# Fitting an antibody to ribosomal protein L15

A surface that mixes charged and nonpolar side chains poses a double problem: a binder must cover the nonpolar atoms while compensating polar groups for the water they lose. This site on 50S ribosomal protein L15 from Alphaproteobacteria, a helix with neighbouring strands and loops, is such a surface.

Target sequence: MPIHRRLPKRGFVNIFRKTYVEVNIGNVQKSIDDGRIDATKPIDTASLQSAGLVGKPKDGVRLLANGDVSAKIEIHVAGASKSAISAVEKAGGSVVLPASAASE

Starting antibody Fv: VH: QVQLPESGPRLVKPSETLSLTCSVSGESITTSKYAWTWIRQHPGKGLEWIGNILYSGITNYSPSLKTRLTISIDTSKNQFYLRLNSATAADTAVYYCARQKAFTFYNGVEHSHIDVWGQGTTVTVSS VL: DIVMTQSPLSLPVTPGEPASISCRSSQSLQDYDGDNDLDWYLQKPGQSPQLLIYLPPVHFSGVPDRFSGSGSGTYFTLKISRVEAEDVGVYYCMQTLQLPFTFGQGTKVEIK

Backbone model:
């Protein structure tokens, strides 16, 4: 993944880069099917840790689209791919991003 | 059911301000999930994205129109607006308001598809 | 600005036969997460545009299975497996990778 697009050729390092723990929607669905996540309540980092999907959360969880989701869920993550958001919404759920998505 | 009717004068004189209103019905405009968008279509030509506004007040403008363009929002009326100053014949078009998916992150706003379009209103700039 | 180029610009079709429209971008539309930030819209005669496909190959709600979107990077294709009379109109691709968002010129599909 090209992380240095538009960087100067030398002497520049992006020290503000965030580090996310990636979680695929298919693994969230499997955890729901296995009873490790209660889909009737908002899913957050604590829920994902309790289910064994996340160890140290670092700068937060980023939701990715690999696998399928069929449960109607409300999931709170630090970021998500557009495909992951689409998949959750098609199942009737929602992806809640930080309100500080800095513009508020 | 979400609808986005456009309203405003259909005839605008050259050098005057083109002003349109989009009235959002069926949902609240106060959400971080969407960018409220203006798009126009010139006679016999394709579509041109003009700009958008999030309910927080963040705006994005097409560079070609930026110097004449203001998009604003009134959350209490559930409306957003287009002002295009110094109108010319080149501004004659069908104007659409639209609901565009938006995703607000720590480092900015990302956009995706437009899932709702207004019916469009024809604005003619002529003496 | 990302330039979006559609081909063909005019596409006469016979009902029941397949149709294919291409869209090429002046730079890759693949975003950081690997998604391709491209939409397909149809504007039927006298109507507003309507969304068909986004993040190819994802169908918008209610879009018939005969429409399919594919491609990645700089080249994308919209296919109609069997054209119906209601499919006539102008098809547009649009990129949402970066501002300003830009449309292709349109492909007019009409019955011959």
């Amino acid at each position: 993944m090209p992380i240095h697009r538009r960087l100067p050729k030398r002497g520049f390092v992006n020290i503000f880069r965030k580090t996310y723990v990636e979680v695929n929607i298919g693994n969230v669905q499997k955890s729901i099917d296995d009873g490790r996540i209660d889909a009737t309540k908002p899913i957050d980092t604590a829920s994902l840790q309790s289910a064994g999907l996340v160890g140290k959360p670092k700068d937060g969880v980023r939701l990715l689209a690999n696998g399928d989701v069929s449960a109607k869920i409300e999931i709170h993550v630090a970021g998500a791919s557009k495909s992951a958001i689409s998949a959750v919404e098609k199942a009737g759920g929602s992806v809640v991003l930080p309100a500080s998505a800095a513009s508020e | 059911q979400v609808q986005l009717p456009e309203s405003g004068p259909r005839l605008v004189k050259p050098s005057e301000t083109l002003s349109l209103t989009c009235s959002v019905s069926g949902e609240s405009i106060t959400t971080s999930k969407y960018a409220w968008t203006w798009i126009r279509q010139h006679p016999g030509k394709g579509l041109e994205w003009i700009g958008n506004i999030l309910y927080s007040g963040i705006t994005n403008y097409s560079p070609s129109l930026k110097t004449r363009l203001t998009i604003s929002i009134d959350t209490s009326k559930n409306q957003f607006y287009l002002r295009l100053n110094s109108a010319t014949a080149a501004d004659t078009a069908v104007y659409y308001c639209a609901r565009q998916k938006a995703f607000t992150f720590y480092n900015g706003v990302e956009h995706s598809h437009i899932d709702v379009w207004g019916q469009g209103t024809t604005v003619t700039v002529s003496s | 600005d990302i330039v979006m180029t559609q081909s063909p610009l005019s596409l006469p079709v016979t009902p029941g036969e397949p149709a294919s429209i291409s869209c090429r971008s002046s730079q890759s539309l693949q975003d950081y997460d690997g998604d391709n930030d491209l939409d397909w819209y149809l504007q039927k005669p006298g109507q507003s545009p309507q969304l068909l496909i986004y993040l190819p190959p994802v169908h918008f709600s209610g879009v018939p299975d005969r429409f399919s979107g594919s491609g990645s990077g700089t080249y994308f294709t919209l296919k109609i497996s069997r054209v119906e009379a209601e499919d006539v109109g102008v098809y547009y691709c649009m990129q949402t990778l970066q501002l300003p968002f830009t449309f292709g010129q349109g492909t007019k599909v009409e019955i011959k």

All structures and binding effects here are computed rather than measured, and may be mistaken. The prefixes H: and L: mark the antibody's heavy and light chains, target residues have no prefix, and numbering is sequential along each chain.

Initially, H:K101 pairs with E89 and L:D33 with R62, while L:D35 and L:D37 meet the start of the helix around K82. Each round is compared with the reference, the best design so far.

## Round 1: L:L97H

The predicted effect of L:L97H, in CDR-L3, is positive, and this variant becomes the reference. Neither side chain contacts the target steadily, so the benefit is presumably indirect. H:E110 and L:D31 gain salt bridges to K82, and H:F105 reaches I85. Meanwhile H:Y106 leaves K18, and K82 loses its hydrogen bond to the H:H111 backbone and its packing with L:D37.

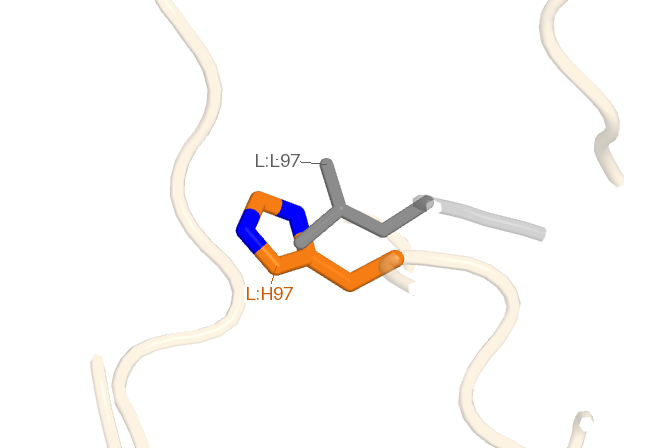
L:L97H has no target residue near enough to draw; close-ups show old side chains in gray, new ones in orange and target residues in blue. Here and below, any dashes link polar atoms that lie close in one sampled model; only those that persist from model to model count as bonds in the text.

## Round 2: H:F103I and L:D31S

Together, H:F103I and L:D31S are predicted to impair binding severely. In the reference, the phenylalanine lies against K82 and I85, and the aspartate pairs with K82. The variant cannot be placed reliably, which could reflect losing the ring, the charge or both.

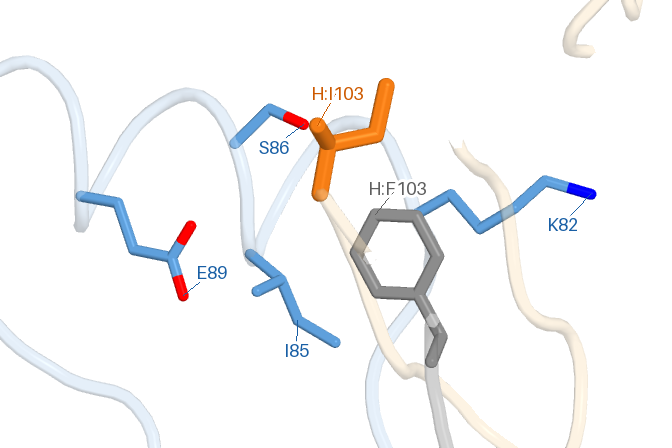
H:F103I overlaid on the reference pose, with K82, I85, S86 and E89.

## Round 3: L:D35V

With L:D35V, predicted binding is greatly reduced. This CDR-L1 aspartate hydrogen-bonds to S83 and to the backbone of K82 and S83. A carboxylate suits a helix's first turn, where amide groups lack partners. Valine's side chain accepts no hydrogen bonds, which may explain why no dependable pose emerges.

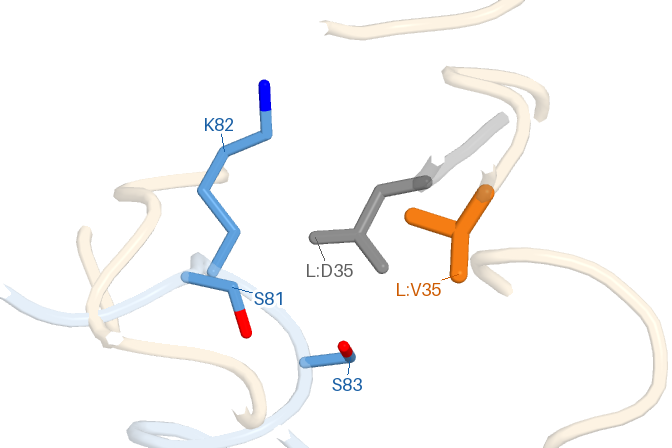
L:D35V overlaid on the reference pose, with S81, K82 and S83.

## Round 4: H:F103V and L:D33Y

The combination of H:F103V and L:D33Y is far inferior by the score. It removes both the ring covering K82 and I85 and the aspartate that pairs with R62 beside L64 and S81. The resulting binding mode is uncertain, and the two effects cannot be separated.

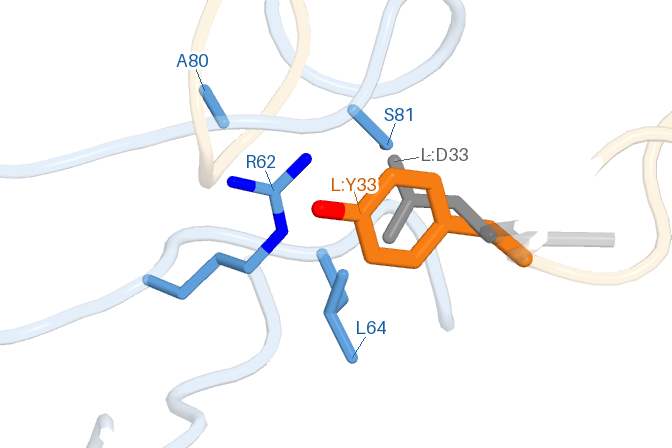
L:D33Y overlaid on the reference pose, with R62, L64, A80 and S81.

## Round 5: H:K33R

H:K33R, in CDR-H1, is predicted to be strongly deleterious. Lysine only grazes E89, and arginine finds no lasting partner. The antibody shifts, with L:Y54 gaining a hydrogen bond to S86 and L:L55 leaving S83. These small changes do not readily explain so large a penalty.

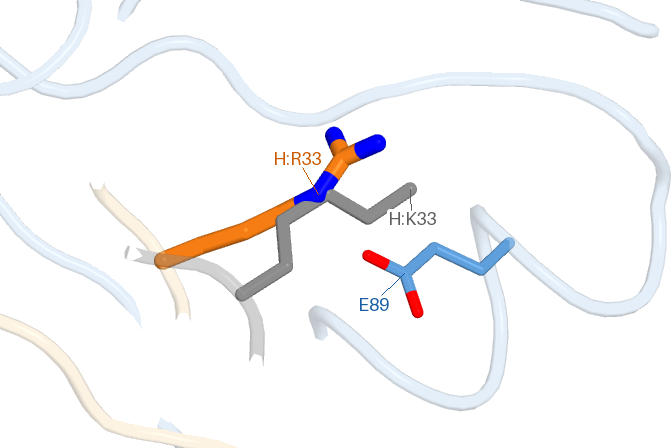
H:K33R with E89.

## Round 6: H:K101R and H:T104N

Predicted binding is improved by H:K101R with H:T104N, and both CDR-H3 mutations are carried forward. Arginine preserves the salt bridge to E89, which now also pairs with H:K33. Asparagine, like threonine, merely brushes L97. Better charge pairing around E89 is a plausible cause, although neither mutation is tested alone.

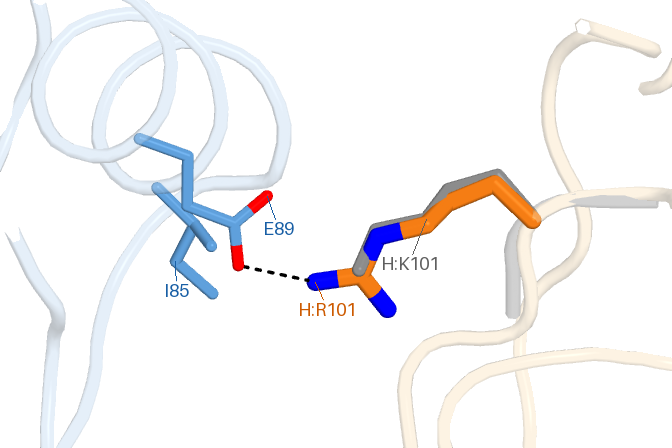
H:K101R with I85 and E89.

## Round 7: H:F105M

H:F105M is predicted to be roughly neutral and is not retained. Phenylalanine rests against K82, I85 and L97; in a shifted pose, methionine keeps K82 and I85. A flexible nonpolar side chain apparently serves about as well as the ring.

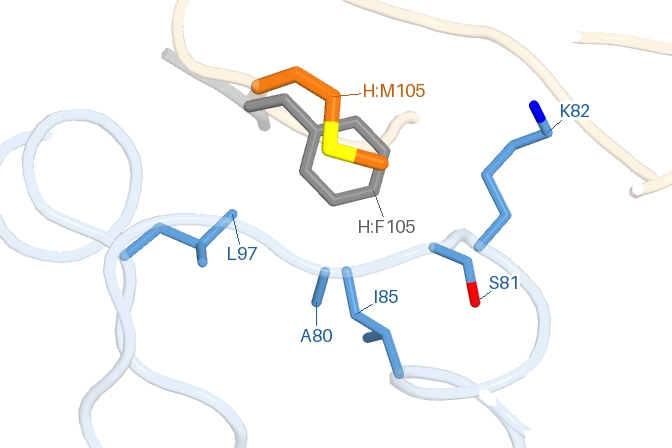
H:F105M with A80, S81, K82, I85 and L97.

## Round 8: H:F103Y and H:Y106I

The variant carrying H:F103Y and H:Y106I is superior by the score and becomes the reference. Tyrosine maintains the aromatic packing against K82 and I85, while H:I106 skims A99 as well as S100. As the pose adjusts, L:Y54 gains a hydrogen bond to S86 and H:K33 loses its bridge to E89. Either mutation could supply the benefit.

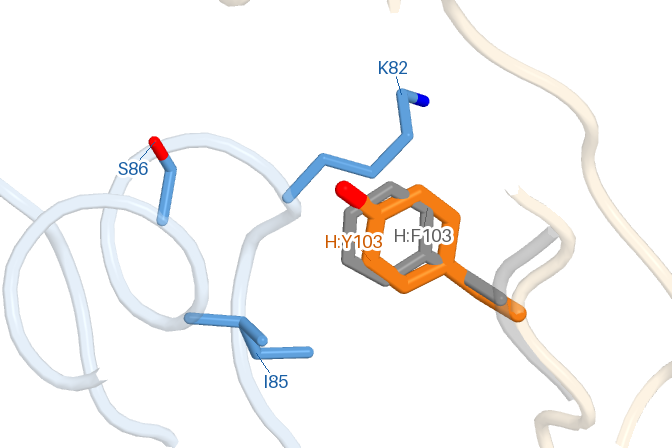
H:F103Y with K82, I85 and S86.

## Round 9: L:Y54K and L:L55M

L:Y54K with L:L55M has a strongly negative predicted effect. Lysine keeps the framework tyrosine's hydrogen bond to S86 but not its packing, and methionine loses leucine's contact with K82 and S83. The antibody moves, bringing L:P56 against S83 and breaking the L:H59 backbone hydrogen bond to K90. A poorer fit along the helix seems likely.

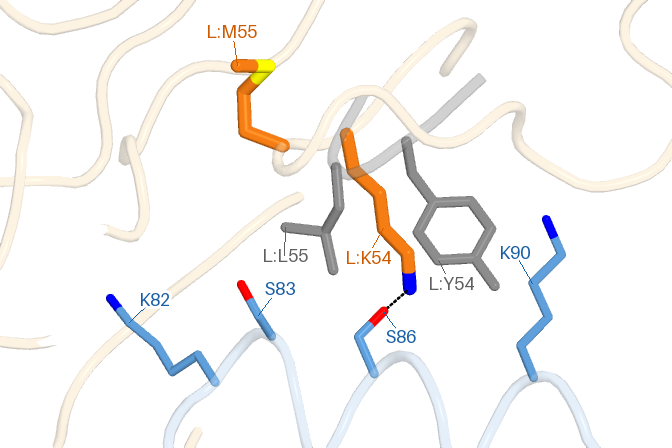
L:Y54K and L:L55M with K82, S83, S86 and K90.

## Round 10: L:D35Y

L:D35Y is predicted to impair binding greatly. Aspartate's hydrogen bonds at K82 and S83 give way to an unresolved binding mode. Since both valine and tyrosine fare badly, this position probably calls for a compact hydrogen-bond acceptor.

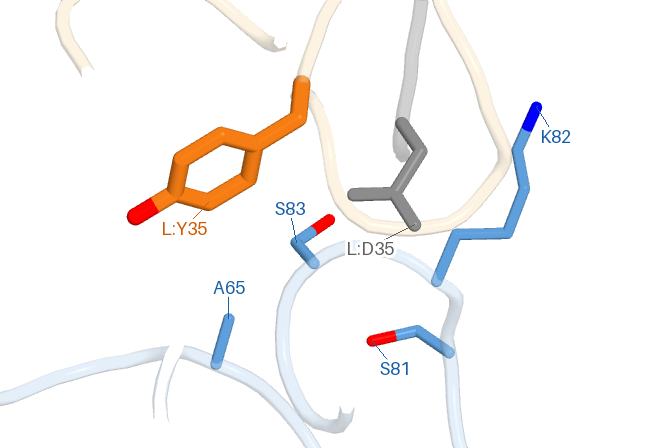
L:D35Y overlaid on the reference pose, with A65, S81, K82 and S83.

## Round 11: L:Y32R

After L:Y32R, predicted binding is essentially unchanged, and the reference stands. Tyrosine has no persistent target contact. Arginine brings a positive charge near R62, but any repulsion appears to cost little.

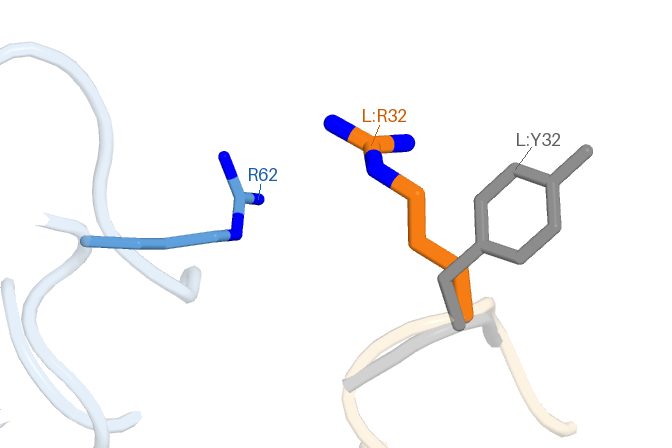
L:Y32R with R62.

## Round 12: H:N104D and H:F105Y

Combining H:N104D and H:F105Y is predicted to be deleterious. Aspartate loses asparagine's faint contact with S100. Tyrosine keeps L97 and hydrogen-bonds to the A80 backbone, but no longer covers K82 and I85. The new bond may not repay the lost packing, though the added charge could also contribute.

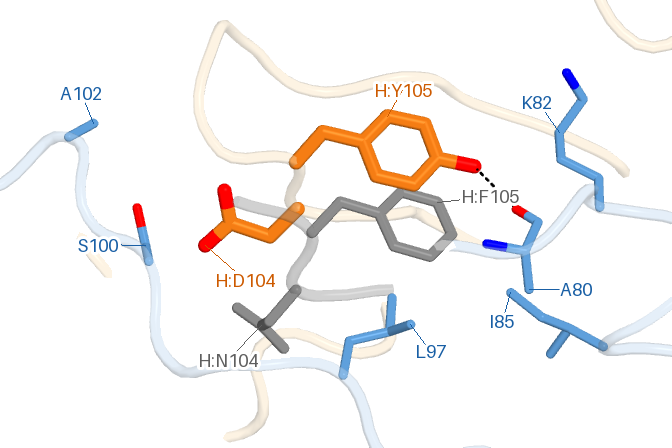
H:F105Y and H:N104D with A80, K82, I85, L97, S100 and A102.

## Round 13: H:I58R and L:Y32R

The predicted effect of H:I58R with L:Y32R is negligible, and neither is kept. These positions make no steady target contact in the reference or this variant, which probably explains their tolerance.

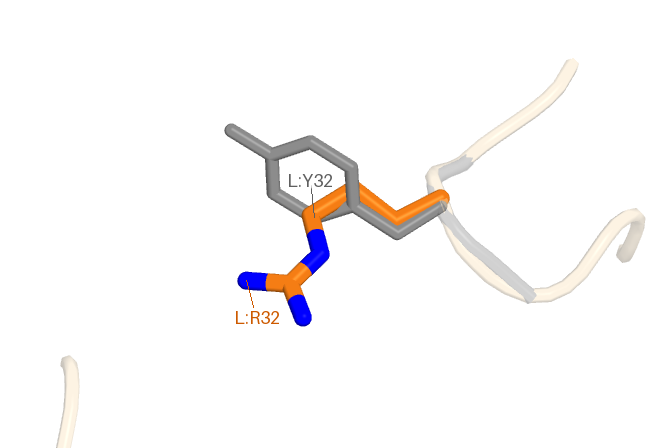
L:Y32R, with no target residue near enough to draw.

## Round 14: H:R101M and H:H111N

With H:R101M and H:H111N, predicted binding is reduced. Methionine replaces the salt bridge to E89 with a glancing contact, and asparagine loses histidine's light touch on K82. The missing charge pair is the likelier cause, but it is not isolated.

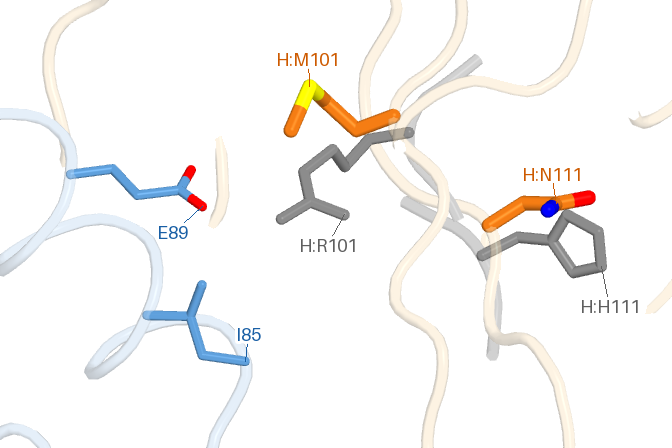
H:R101M and H:H111N with I85 and E89.

## Round 15: H:Y55D and L:L55T

H:Y55D plus L:L55T is far inferior by the score. Neither residue at H:55 engages the target steadily. At L:55, leucine covers K82 and S83, whereas the smaller threonine scarcely reaches S83. Lost packing may be responsible, as may an indirect effect of the new aspartate.

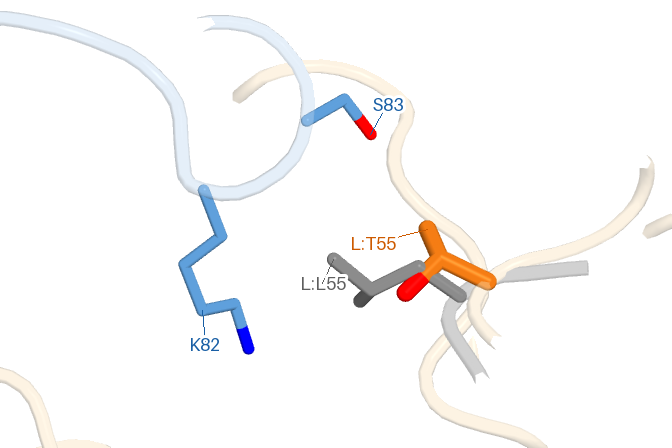
L:L55T with K82 and S83.

## Round 16: H:I58R

Alone, H:I58R is predicted to be about neutral and is set aside. Unlike isoleucine, this CDR-H2 arginine reaches the target, hydrogen-bonding to the S103 backbone and lying against E104. Chain ends are often mobile, so contacts there may be worth little.

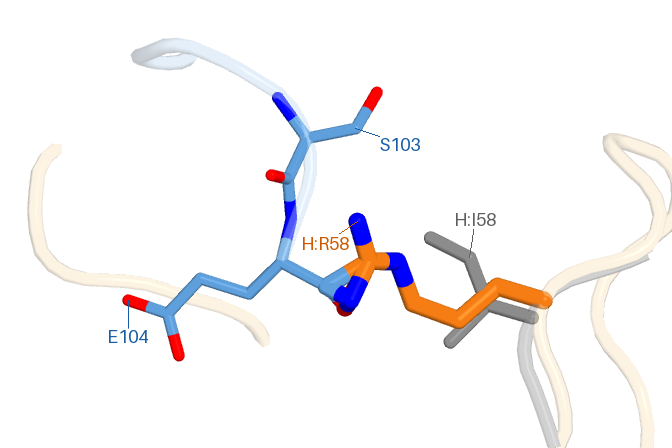
H:I58R with S103 and E104.

## Round 17: L:D37Y

L:D37Y has a large negative predicted effect. Aspartate's salt bridge to K82 becomes a neutral hydrogen bond with added packing. H:K33 regains its bridge to E89, while L:L55 leaves S83. K82 appears to prefer a compact countercharge here to a bulky ring.

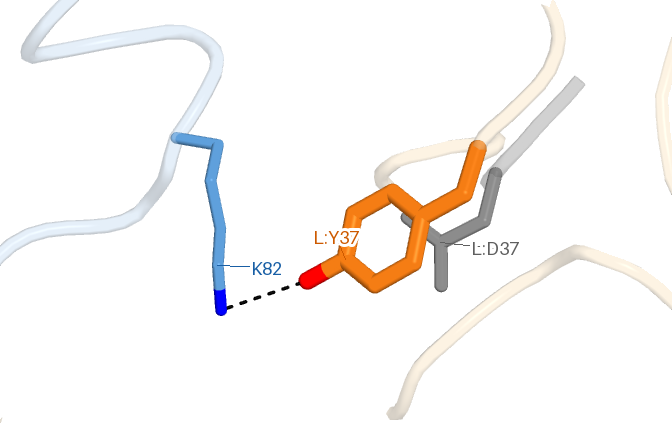
L:D37Y with K82.

## What the target wants from a binder

The best design is the reference from round 8, carrying L:L97H, H:K101R, H:F103Y, H:T104N and H:Y106I. It is far superior to the start by the score, and its interface is predicted with confidence.

Final sequence: VH: QVQLPESGPRLVKPSETLSLTCSVSGESITTSKYAWTWIRQHPGKGLEWIGNILYSGITNYSPSLKTRLTISIDTSKNQFYLRLNSATAADTAVYYCARQRAYNFINGVEHSHIDVWGQGTTVTVSS VL: DIVMTQSPLSLPVTPGEPASISCRSSQSLQDYDGDNDLDWYLQKPGQSPQLLIYLPPVHFSGVPDRFSGSGSGTYFTLKISRVEAEDVGVYYCMQTHQLPFTFGQGTKVEIK

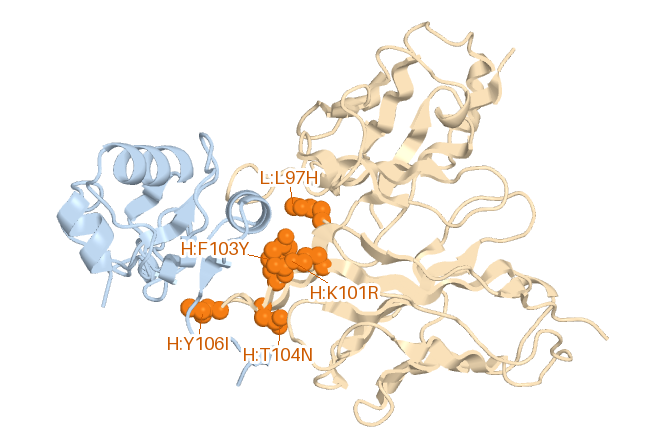
The final complex, with the target pale blue, the binder pale orange and side chains that differ from the start as orange spheres.

The predictions favor carboxylates around K82, supplied by L:D31, L:D37 and H:E110, and an aspartate at L:35 to cap the helix. Single mutations support L:D35 and L:D37 most directly. Complementary charges continue on either side, with L:D33 facing R62 and H:R101 facing E89.

For packing, the predictions favor an aromatic ring at H:103 and a large nonpolar side chain at H:105, both over K82 and I85. Along the helix, L:L55 covers K82 and S83, L:Y54 meets S86, and the L:H59 backbone holds K90. Much of this evidence comes from paired mutations and is therefore less certain.

The changes to avoid are those that remove these charge pairs or thin the packing on the helix, along with the seemingly conservative H:K33R. Adding arginine at the peripheral positions H:58 and L:32 brings no predicted gain.